Mutating a minibinder against a diphosphokinase

The target is 2-amino-4-hydroxy-6-hydroxymethyldihydropteridine diphosphokinase from unclassified Candidatus Margulisiibacteriota, or possibly one domain of it: MIKAFLSLGSNLGDKELNIKKAIEALQTAKGIDIMMVSNCYETLPEGGGRNQPFFLNNAVEILTTLTPHELLEKAQEIESNLGRTNKNDYSPRIIDIDIVLYGEDIIIEEDLTIPHPLMHERLFVLEPLYEIAPDAIHPVMGETVEKLLHQLQNGYGIYN

The starting design is a 94-residue minibinder: MKISEKVRKQIVKFSDEVAEEVSKMDDYEDIAKFLYKKGKEHLEKIKKSGIEFTEKDKLMFLYLGIVFILVIGKFFPPGTGEEAFDDFLKKINN

Here is the predicted structure of the unmutated complex.
Amino acid sequence: MIKAFLSLGSNLGDKELNIKKAIEALQTAKGIDIMMVSNCYETLPEGGGRNQPFFLNNAVEILTTLTPHELLEKAQEIESNLGRTNKNDYSPRIIDIDIVLYGEDIIIEEDLTIPHPLMHERLFVLEPLYEIAPDAIHPVMGETVEKLLHQLQNGYGIYN
Amino acid sequence: MKISEKVRKQIVKFSDEVAEEVSKMDDYEDIAKFLYKKGKEHLEKIKKSGIEFTEKDKLMFLYLGIVFILVIGKFFPPGTGEEAFDDFLKKINN
């Protein structure tokens, strides 16, 4: 079994309920055991789109027997099922599930890059991860989540 | 983290080659898929040129090449890739 970390996010509807439903779906999935769930954090969207709604994000530690691609397929299945509404099948997705770390593996495929390519630039990834796994290692950068979080906060300063 | 000079040079070259096309793209998933495809093509060019890349070199080229461009790709002025990548490396090294 492999320890992996997921980042969950929602910016539509009842965001806390959407995250809760995603966690319940992960918990019932074959080959996934949930070990830790962080608190939820409110964040502003990054980049030039400052007019977007707030996200709610958390982190989940799992033990899994799924390969990285099988885990991706399961995450996508859960996203698709929860993104559906009573309105139509083309409703916007209300939950994002990202694979952030998969053991200490470096995986690069057409539709999957692990460690997640932007995790070290995203407070909404690093803060929840720091809560549940401050000592987890980014296998490319060779640094802990704790240090990556501190580097990001110091690199951009504290905007107070 | 340390990467070989040959990997560094190829990441800079790759980033300069894709910068204009990436600047026209808005969707993260489309950019990531594009970079994966172009990165694999670039590795074939490296192989044909006779430059020896280990499996670790290939992995570091693809990973850091993709990550670097995703972090700054839309704001990357043409011809500034070497300075930009060196600054990126300084920020992620201890």
């Amino acid at each position: 079994m492999i320890k992996a970390f997921l980042s969950l996010g929602s910016n539509l509807g009842d965001k806390e309920l959407n995250i809760k439903k995603a966690i319940e779906a992960l918990q019932t999935a074959k080959g996934i055991d949930i070990m830790m769930v962080s608190n939820c954090y409110e964040t502003l969207p990054e980049g030039g789109g400052r007019n977007q709604p707030f996200f709610l994000n958390n982190a989940v530690e799992i033990l899994t027997t799924l390969t990285p691609h099988e885990l991706l397929e399961k995450a996508q299945e859960i996203e698709s099922n929860l993104g559906r509404t009573n309105k139509n099948d083309y409703s916007p997705r209300i939950i994002d599930i990202d694979i952030v770390l998969y053991g200490e593996d470096i995986i690069i495929e057409e539709d999957l890059t692990i460690p997640h390519p932007l995790m070290h630039e995203r407070l909404f990834v690093l803060e929840p991860l720091y809560e549940i796994a401050p000592d987890a290692i980014h296998p490319v950068m060779g640094e802990t989540v704790e240090k990556l979080l501190h580097q990001l906060q110091n690199g951009y300063g504290i905007y107070n | 983290m340390k990467i070989s000079e040959k990997v560094r040079k190829q990441i800079v070259k790759f980033s300069d080659e894709v910068a204009e096309e990436v600047s026209k793209m808005d969707d993260y998933e489309d950019i990531a898929k594009f970079l994966y495809k172009k990165g694999k093509e670039h590795l074939e060019k490296i192989k044909k040129s006779g430059i020896e890349f280990t499996e670790k070199d290939k992995l570091m080229f693809l990973y850091l090449g993709i990550v670097f461009i995703l972090v700054i790709g839309k704001f990357f002025p043409p011809g500034t890739g070497e300075e930009a990548f060196d600054d990126f490396l300084k920020k992620i090294n201890n």

The site is a largely hydrophobic stretch of target strand and loop, including I106, I108, P115, P117, V140 and M141, with glutamates at its edges. The binder meets it mainly through helix 3, with further contacts from helices 2 and 4. All structures here are computed, and the binding outcomes are judged from those models rather than measured.

Trial 1 makes L59F and M60S in helix 3, where L59 packs on target I106 and I108 and M60 on target V140. It would seem that the pair leaves predicted affinity far lower, and the starting design is kept. The variant has no reliable pose. Phenylalanine may crowd the isoleucines, or serine may leave the valine uncovered.

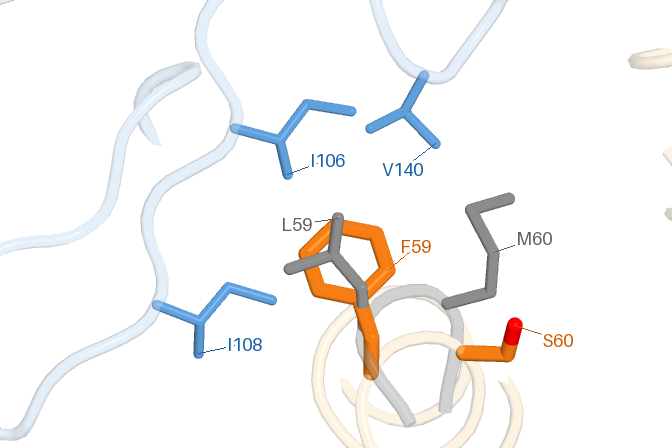
L59F and M60S beside target I106, I108 and V140, with old side chains gray, new ones orange and target residues blue. Throughout, dashed lines are the polar contacts of just the one model drawn; the text goes by what most predictions agree on, which may be fewer bonds.

Trial 2 makes K91R in helix 4 and N94W at the C terminus. The old residues only graze target Q151 and K147, respectively. For this variant, the predicted strength of binding grows, and it becomes the best design so far. R91 still only grazes Q151, while W94 packs on target V140, which binder M1 and L64 cease to do. A broad indole plausibly suits this hydrophobic loop, though its effect is not isolated.

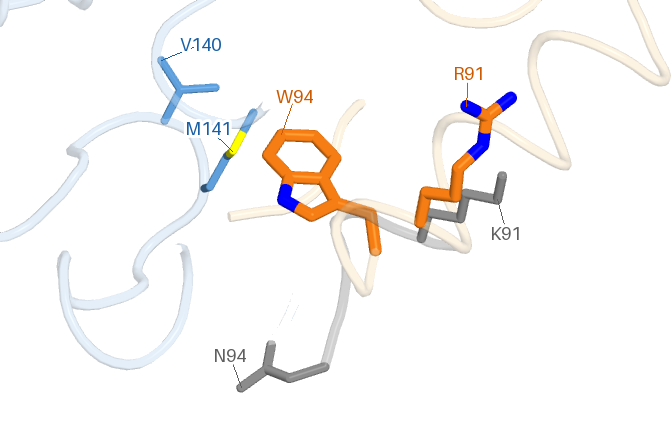
N94W and K91R with target V140 and M141, the old binder laid onto the new pose.

Trial 3 makes I66M in helix 3 and E82D in helix 4. I66 brushes target I108, and E82 has no lasting contact. In this variant, modelled recognition of the target is about the same, and neither mutation is kept. M66 reaches target T113 and D82 gains nothing, so extra reach alone does not appear to help.

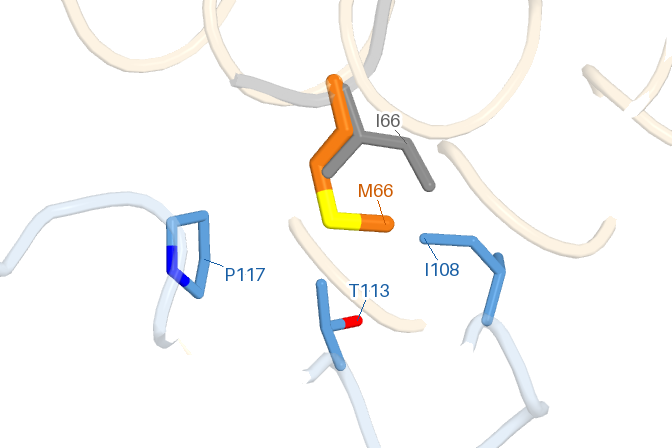
I66M with target I108, T113 and P117.

Trial 4 makes Y63M in helix 3 and I92F in helix 4. Y63 packs on target I106, I108, T113, P115, H138 and V140 and hydrogen-bonds to the P115 backbone; I92 lies against target M141. The sequence containing both is predicted to bind far more loosely and is set aside. No dependable pose emerges. Methionine lacks tyrosine's ring and hydroxyl, a likely cause, although the bulkier F92 may contribute.

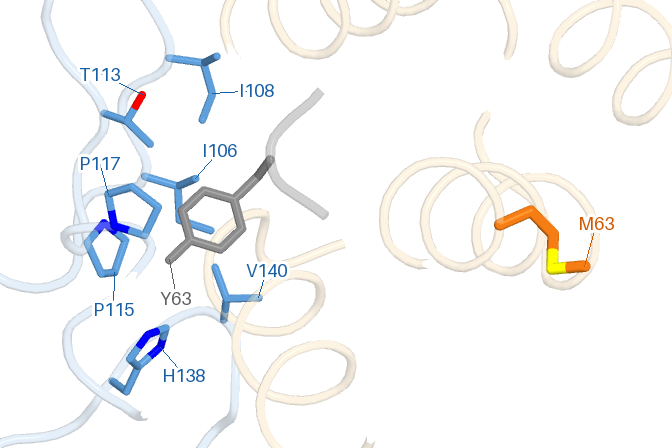
Y63M among target residues including I106, I108, P115 and V140, the variant laid onto the earlier pose.

Trial 5 makes Q10E in helix 1 and Y28L in helix 2. Q10 has no steady partner on the target, while Y28 packs on its P117 and L118. It would seem that the pair leaves predicted affinity higher, and both are carried forward. E10 makes no contact, and L28 only skims target L118 and R122. The contacts do not explain the gain, but a ring appears unnecessary at 28.

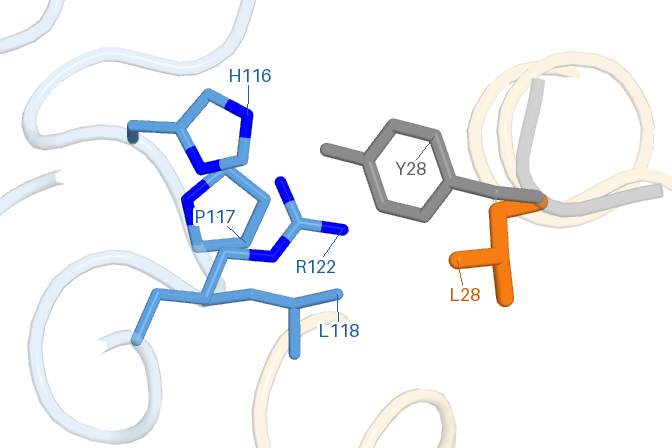
Y28L with target H116, P117, L118 and R122.

Trial 6 makes L64D in helix 3 and R91W. In the best design so far, L64 rests on target V140, and R91 lightly touches target Y156, G157 and I158. For this variant, the computed strength of binding shrinks sharply, and both mutations are dropped. The model cannot place it with confidence. A carboxylate beside valine would give up water without gaining a partner, and the rigid indole may also fit poorly.

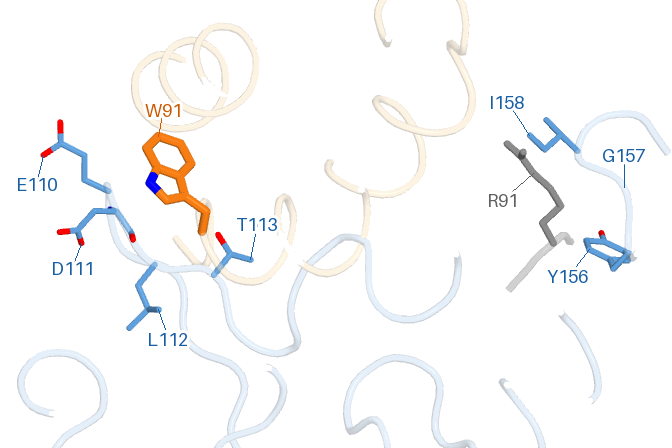
R91W with target residues including Y156, G157 and I158, the variant laid onto the earlier pose.

Trial 7 pairs A19S in helix 1 with I66M. A19 has no regular target contact, and I66 grazes target I108. In this variant, predicted recognition is essentially intact, and the best design so far stands. S19 gains no partner. M66 packs on target I108 and T113, but binder Y63 loses its packing on I108 and H138, and binder K33 leaves E110. The gains and losses may simply cancel.

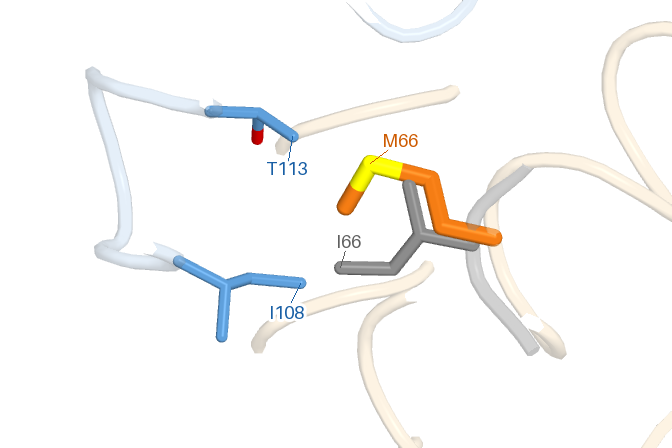
I66M with target I108 and T113.

Trial 8 makes S23N in helix 1 and A32K in helix 2, neither old residue being in steady contact with the target. The sequence containing them is expected to bind much more loosely and is not kept. It has no trustworthy pose, and lost contacts offer no explanation. A long, charged side chain might not fit the space that alanine occupies, but that is a guess.

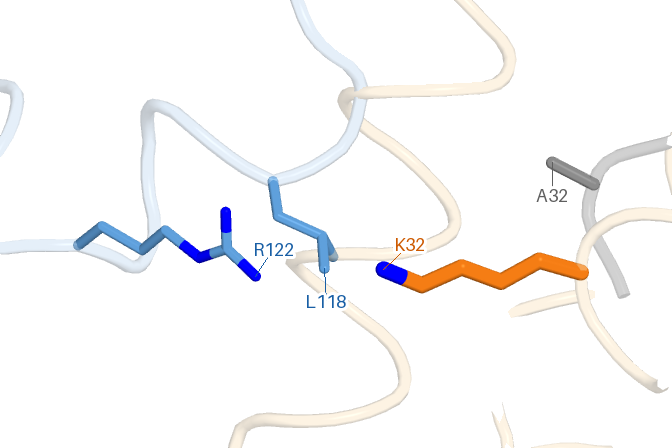
A32K with target L118 and R122, the variant laid onto the earlier pose.

Trial 9 makes L70I in helix 3 and R91Y. L70 packs on target P117, and R91 skims target Y156, G157 and I158. It would seem that the pair leaves modelled affinity far lower, so neither is retained. The pose is uncertain. Isoleucine branches close to the backbone and may fit the proline or the helix less well; alternatively, position 91 may not accept a ring, in line with trial 6.

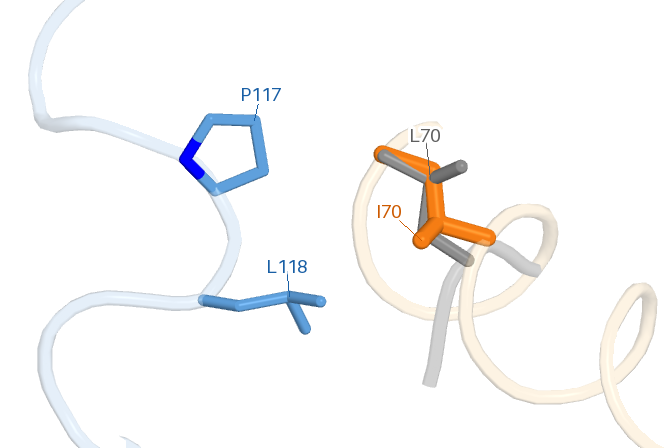
L70I with target P117 and L118.

Trial 10 makes F76M, in the loop after helix 3, and G81M in helix 4. Neither old residue holds a target contact. For this variant, the predicted strength of binding grows, making it the best design so far. The methionines make no steady contact either, but binder F75 now packs on target Y159. In this design R91 also hydrogen-bonds to the target's Y156 backbone and packs on I158. The benefit is probably indirect, perhaps through a resettled loop or a helix stabilized by replacing glycine.

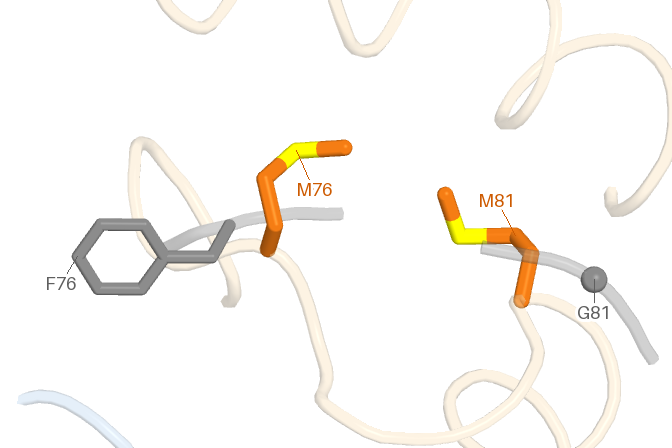
F76M and G81M, with no target residue near enough to draw.

Trial 11 makes L62F in helix 3 and F75Y in the following loop. L62 packs on target I108, and F75 on target Y159. In this variant, computed recognition is far poorer, and both are discarded. F62 still meets I108, but Y75 leaves Y159. Binder R91 loses its bond to the Y156 backbone, although binder Y63 gains one to H138. The added hydroxyl may disturb the aromatic packing, or the larger F62 may shift the helix.

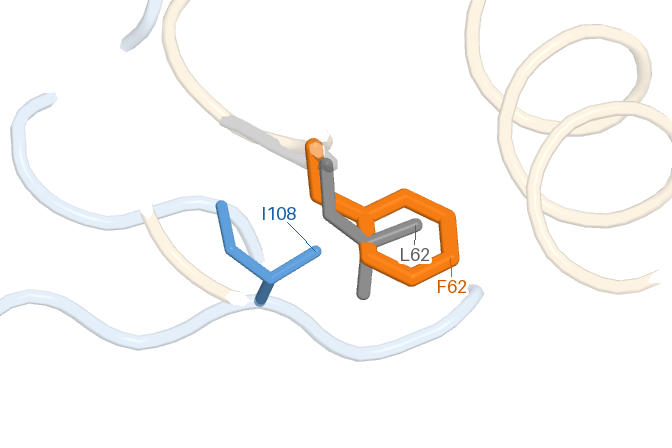
L62F with target I108.

Trial 12 makes E29Y in helix 2 and N93D near the C terminus. E29 forms a salt bridge with target R84, though it also lies near the acidic D89; N93 hydrogen-bonds to target E143. The sequence containing both is predicted to bind more loosely and is set aside. Y29 has no stable contact. D93 pairs with target K147 but puts negative charge beside E143. That repulsion and the lost R84 bridge plausibly outweigh the new pairing.

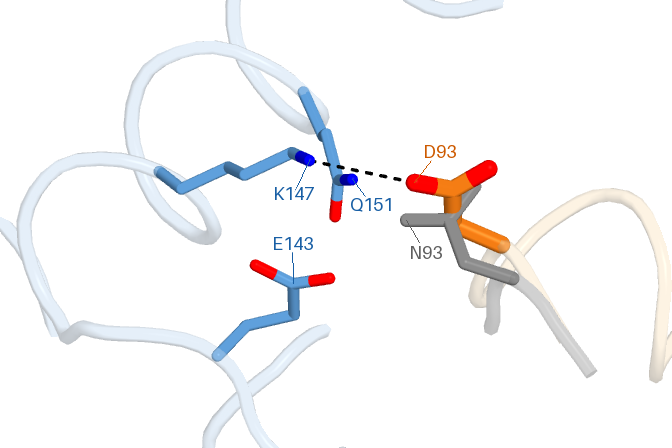
N93D with target E143, K147 and Q151.

Trial 13 makes Y36A in helix 2 and R91N. Y36 lies across target I108, E109 and E110, while R91 holds the Y156 backbone and I158. It would seem that the pair leaves predicted affinity lower, and it is not adopted. A36 only brushes the old partners and N91 has none, as expected of shorter side chains. Binder L59 leaves I108 and F75 leaves Y159. New hydrogen bonds from binder K40 and Y63, and L64 packing on target V140, apparently do not compensate.

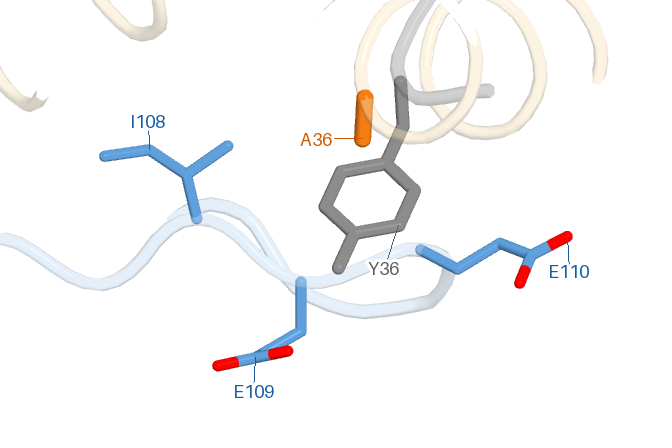
Y36A with target I108, E109 and E110.

Trial 14 makes D26K, in the loop before helix 2, and F88N in helix 4. D26 is in marginal contact with target Y90, and F88 with target H120. For this variant, the modelled strength of binding shrinks, and the best design so far is unchanged. Neither new residue keeps a contact. Such faint losses explain little; F88 may instead support the binder's own hydrophobic core.

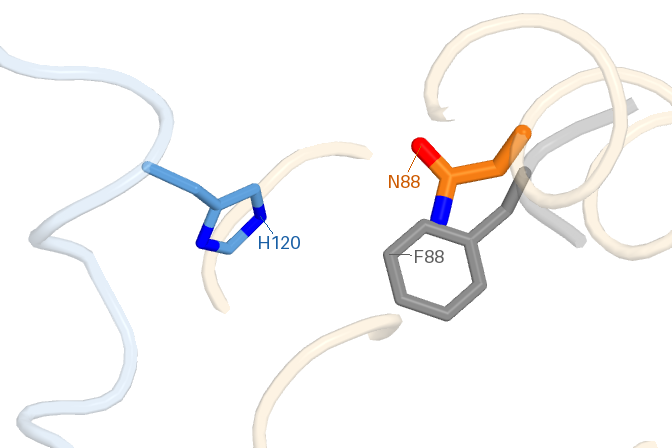
F88N with target H120.

Trial 15 makes L59A and N93L, where L59 packs on target I106 and I108 and N93 bonds to target E143. In this variant, predicted recognition is much poorer, and neither mutation is kept. A59 scarcely reaches I108, and L93 trades the hydrogen bond for packing on target M141. Binder L64 returns to V140, but F75, R91 and W94 lose their holds on Y159, the Y156 backbone and V140, respectively. Together with trial 1, this suggests that 59 needs a side chain of leucine's size, though both trials carry a second mutation.

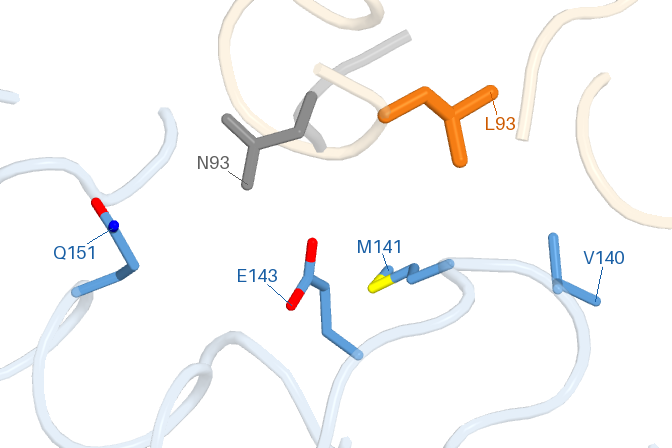
N93L with target V140, M141, E143 and Q151.

Trial 16 makes Y36H and R91Q, replacing the ring on target I108, E109 and E110 and the arginine on Y156 and I158. The sequence containing them is computed to bind more loosely and is dropped. H36 retains the tyrosine's partners, but Q91 has no steady contact and binder F75 again leaves Y159. This points toward position 91, where glutamine, like asparagine, lacks arginine's reach and charge.

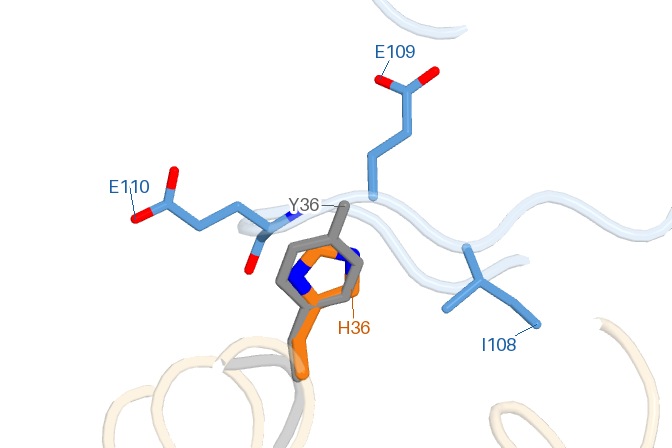
Y36H with target I108, E109 and E110.

Trial 17 makes L62I and L64Y in helix 3. L62 packs on target I108, and L64 now only grazes target V140. It would seem that the pair leaves predicted affinity far lower, and both leucines stay. No convincing pose is found. Altered branching at 62 or added bulk at 64 may upset a closely fitted helix.

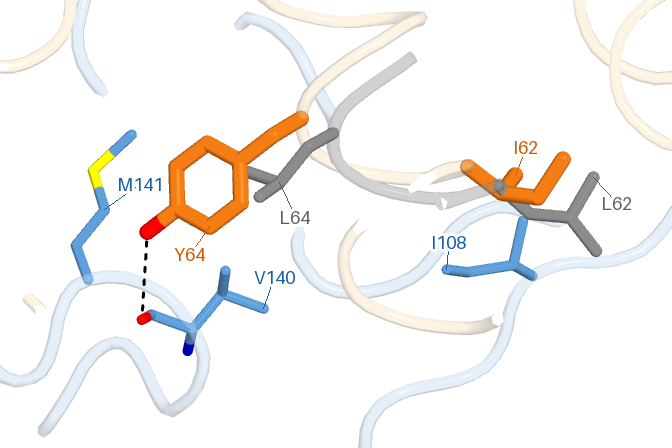
L64Y and L62I with target I108, V140 and M141.

Trial 18 makes K33L in helix 2 and Y63S. K33 lies against target E110, while Y63 spans the patch from I106 to V140 and bonds to the P115 backbone. For this variant, the expected strength of binding falls steeply, and it is discarded. Its pose is unreliable. Serine keeps a hydroxyl but is probably too short to reach that backbone or fill the patch, and leucine also removes a positive charge beside E110.

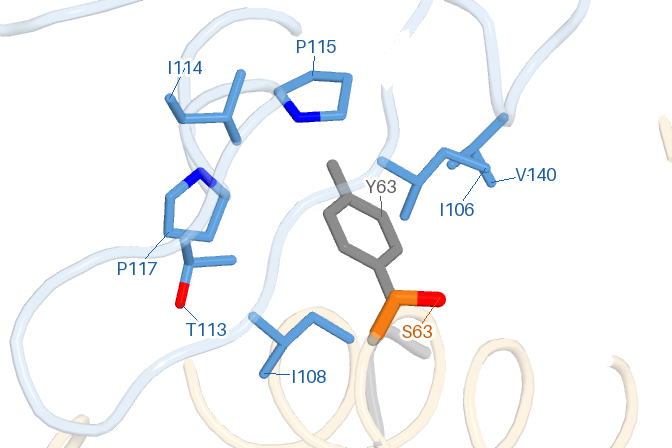
Y63S among target residues including I106, I108, P115 and V140, the variant laid onto the earlier pose.

The best design overall comes from trial 10 and carries Q10E, Y28L, F76M, G81M, K91R and N94W: MKISEKVRKEIVKFSDEVAEEVSKMDDLEDIAKFLYKKGKEHLEKIKKSGIEFTEKDKLMFLYLGIVFILVIGKFMPPGTMEEAFDDFLKRINW

Its interface is modelled with confidence, and it is predicted to bind far better than the start. In this model, binder L28 packs on target D89 and hydrogen-bonds to it through its own backbone.

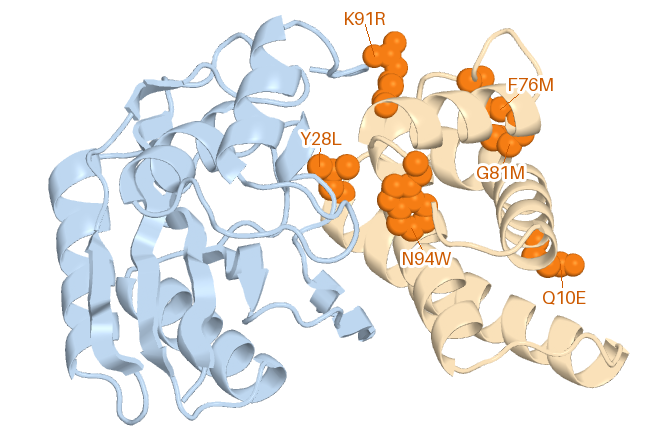
The final complex, with the target pale blue, the binder pale orange and side chains that differ from the start as orange spheres.

The predictions favor a closely fitted hydrophobic helix 3: tyrosine at 63 for broad packing and the bond to the target's P115 backbone, leucines at 59 and 62 on its strand isoleucines, and V67 and L70 on its P117. Around this they favor a ring at 36 along target I108 to E110, phenylalanine at 75 on Y159, arginine at 91 reaching the Y156 backbone, and I92 and W94 on M141 and V140. At the rim they prefer an acid at 29 for target R84 and a neutral hydrogen-bond donor at 93 for E143. They weigh against resizing or rebranching the helix 3 leucines, shrinking Y63, and placing acids beside target V140 or E143; methionine at 66 brings no gain. Residues without target contacts can also matter, in either direction. Because every trial changes a pair of residues, each single-position preference remains an inference.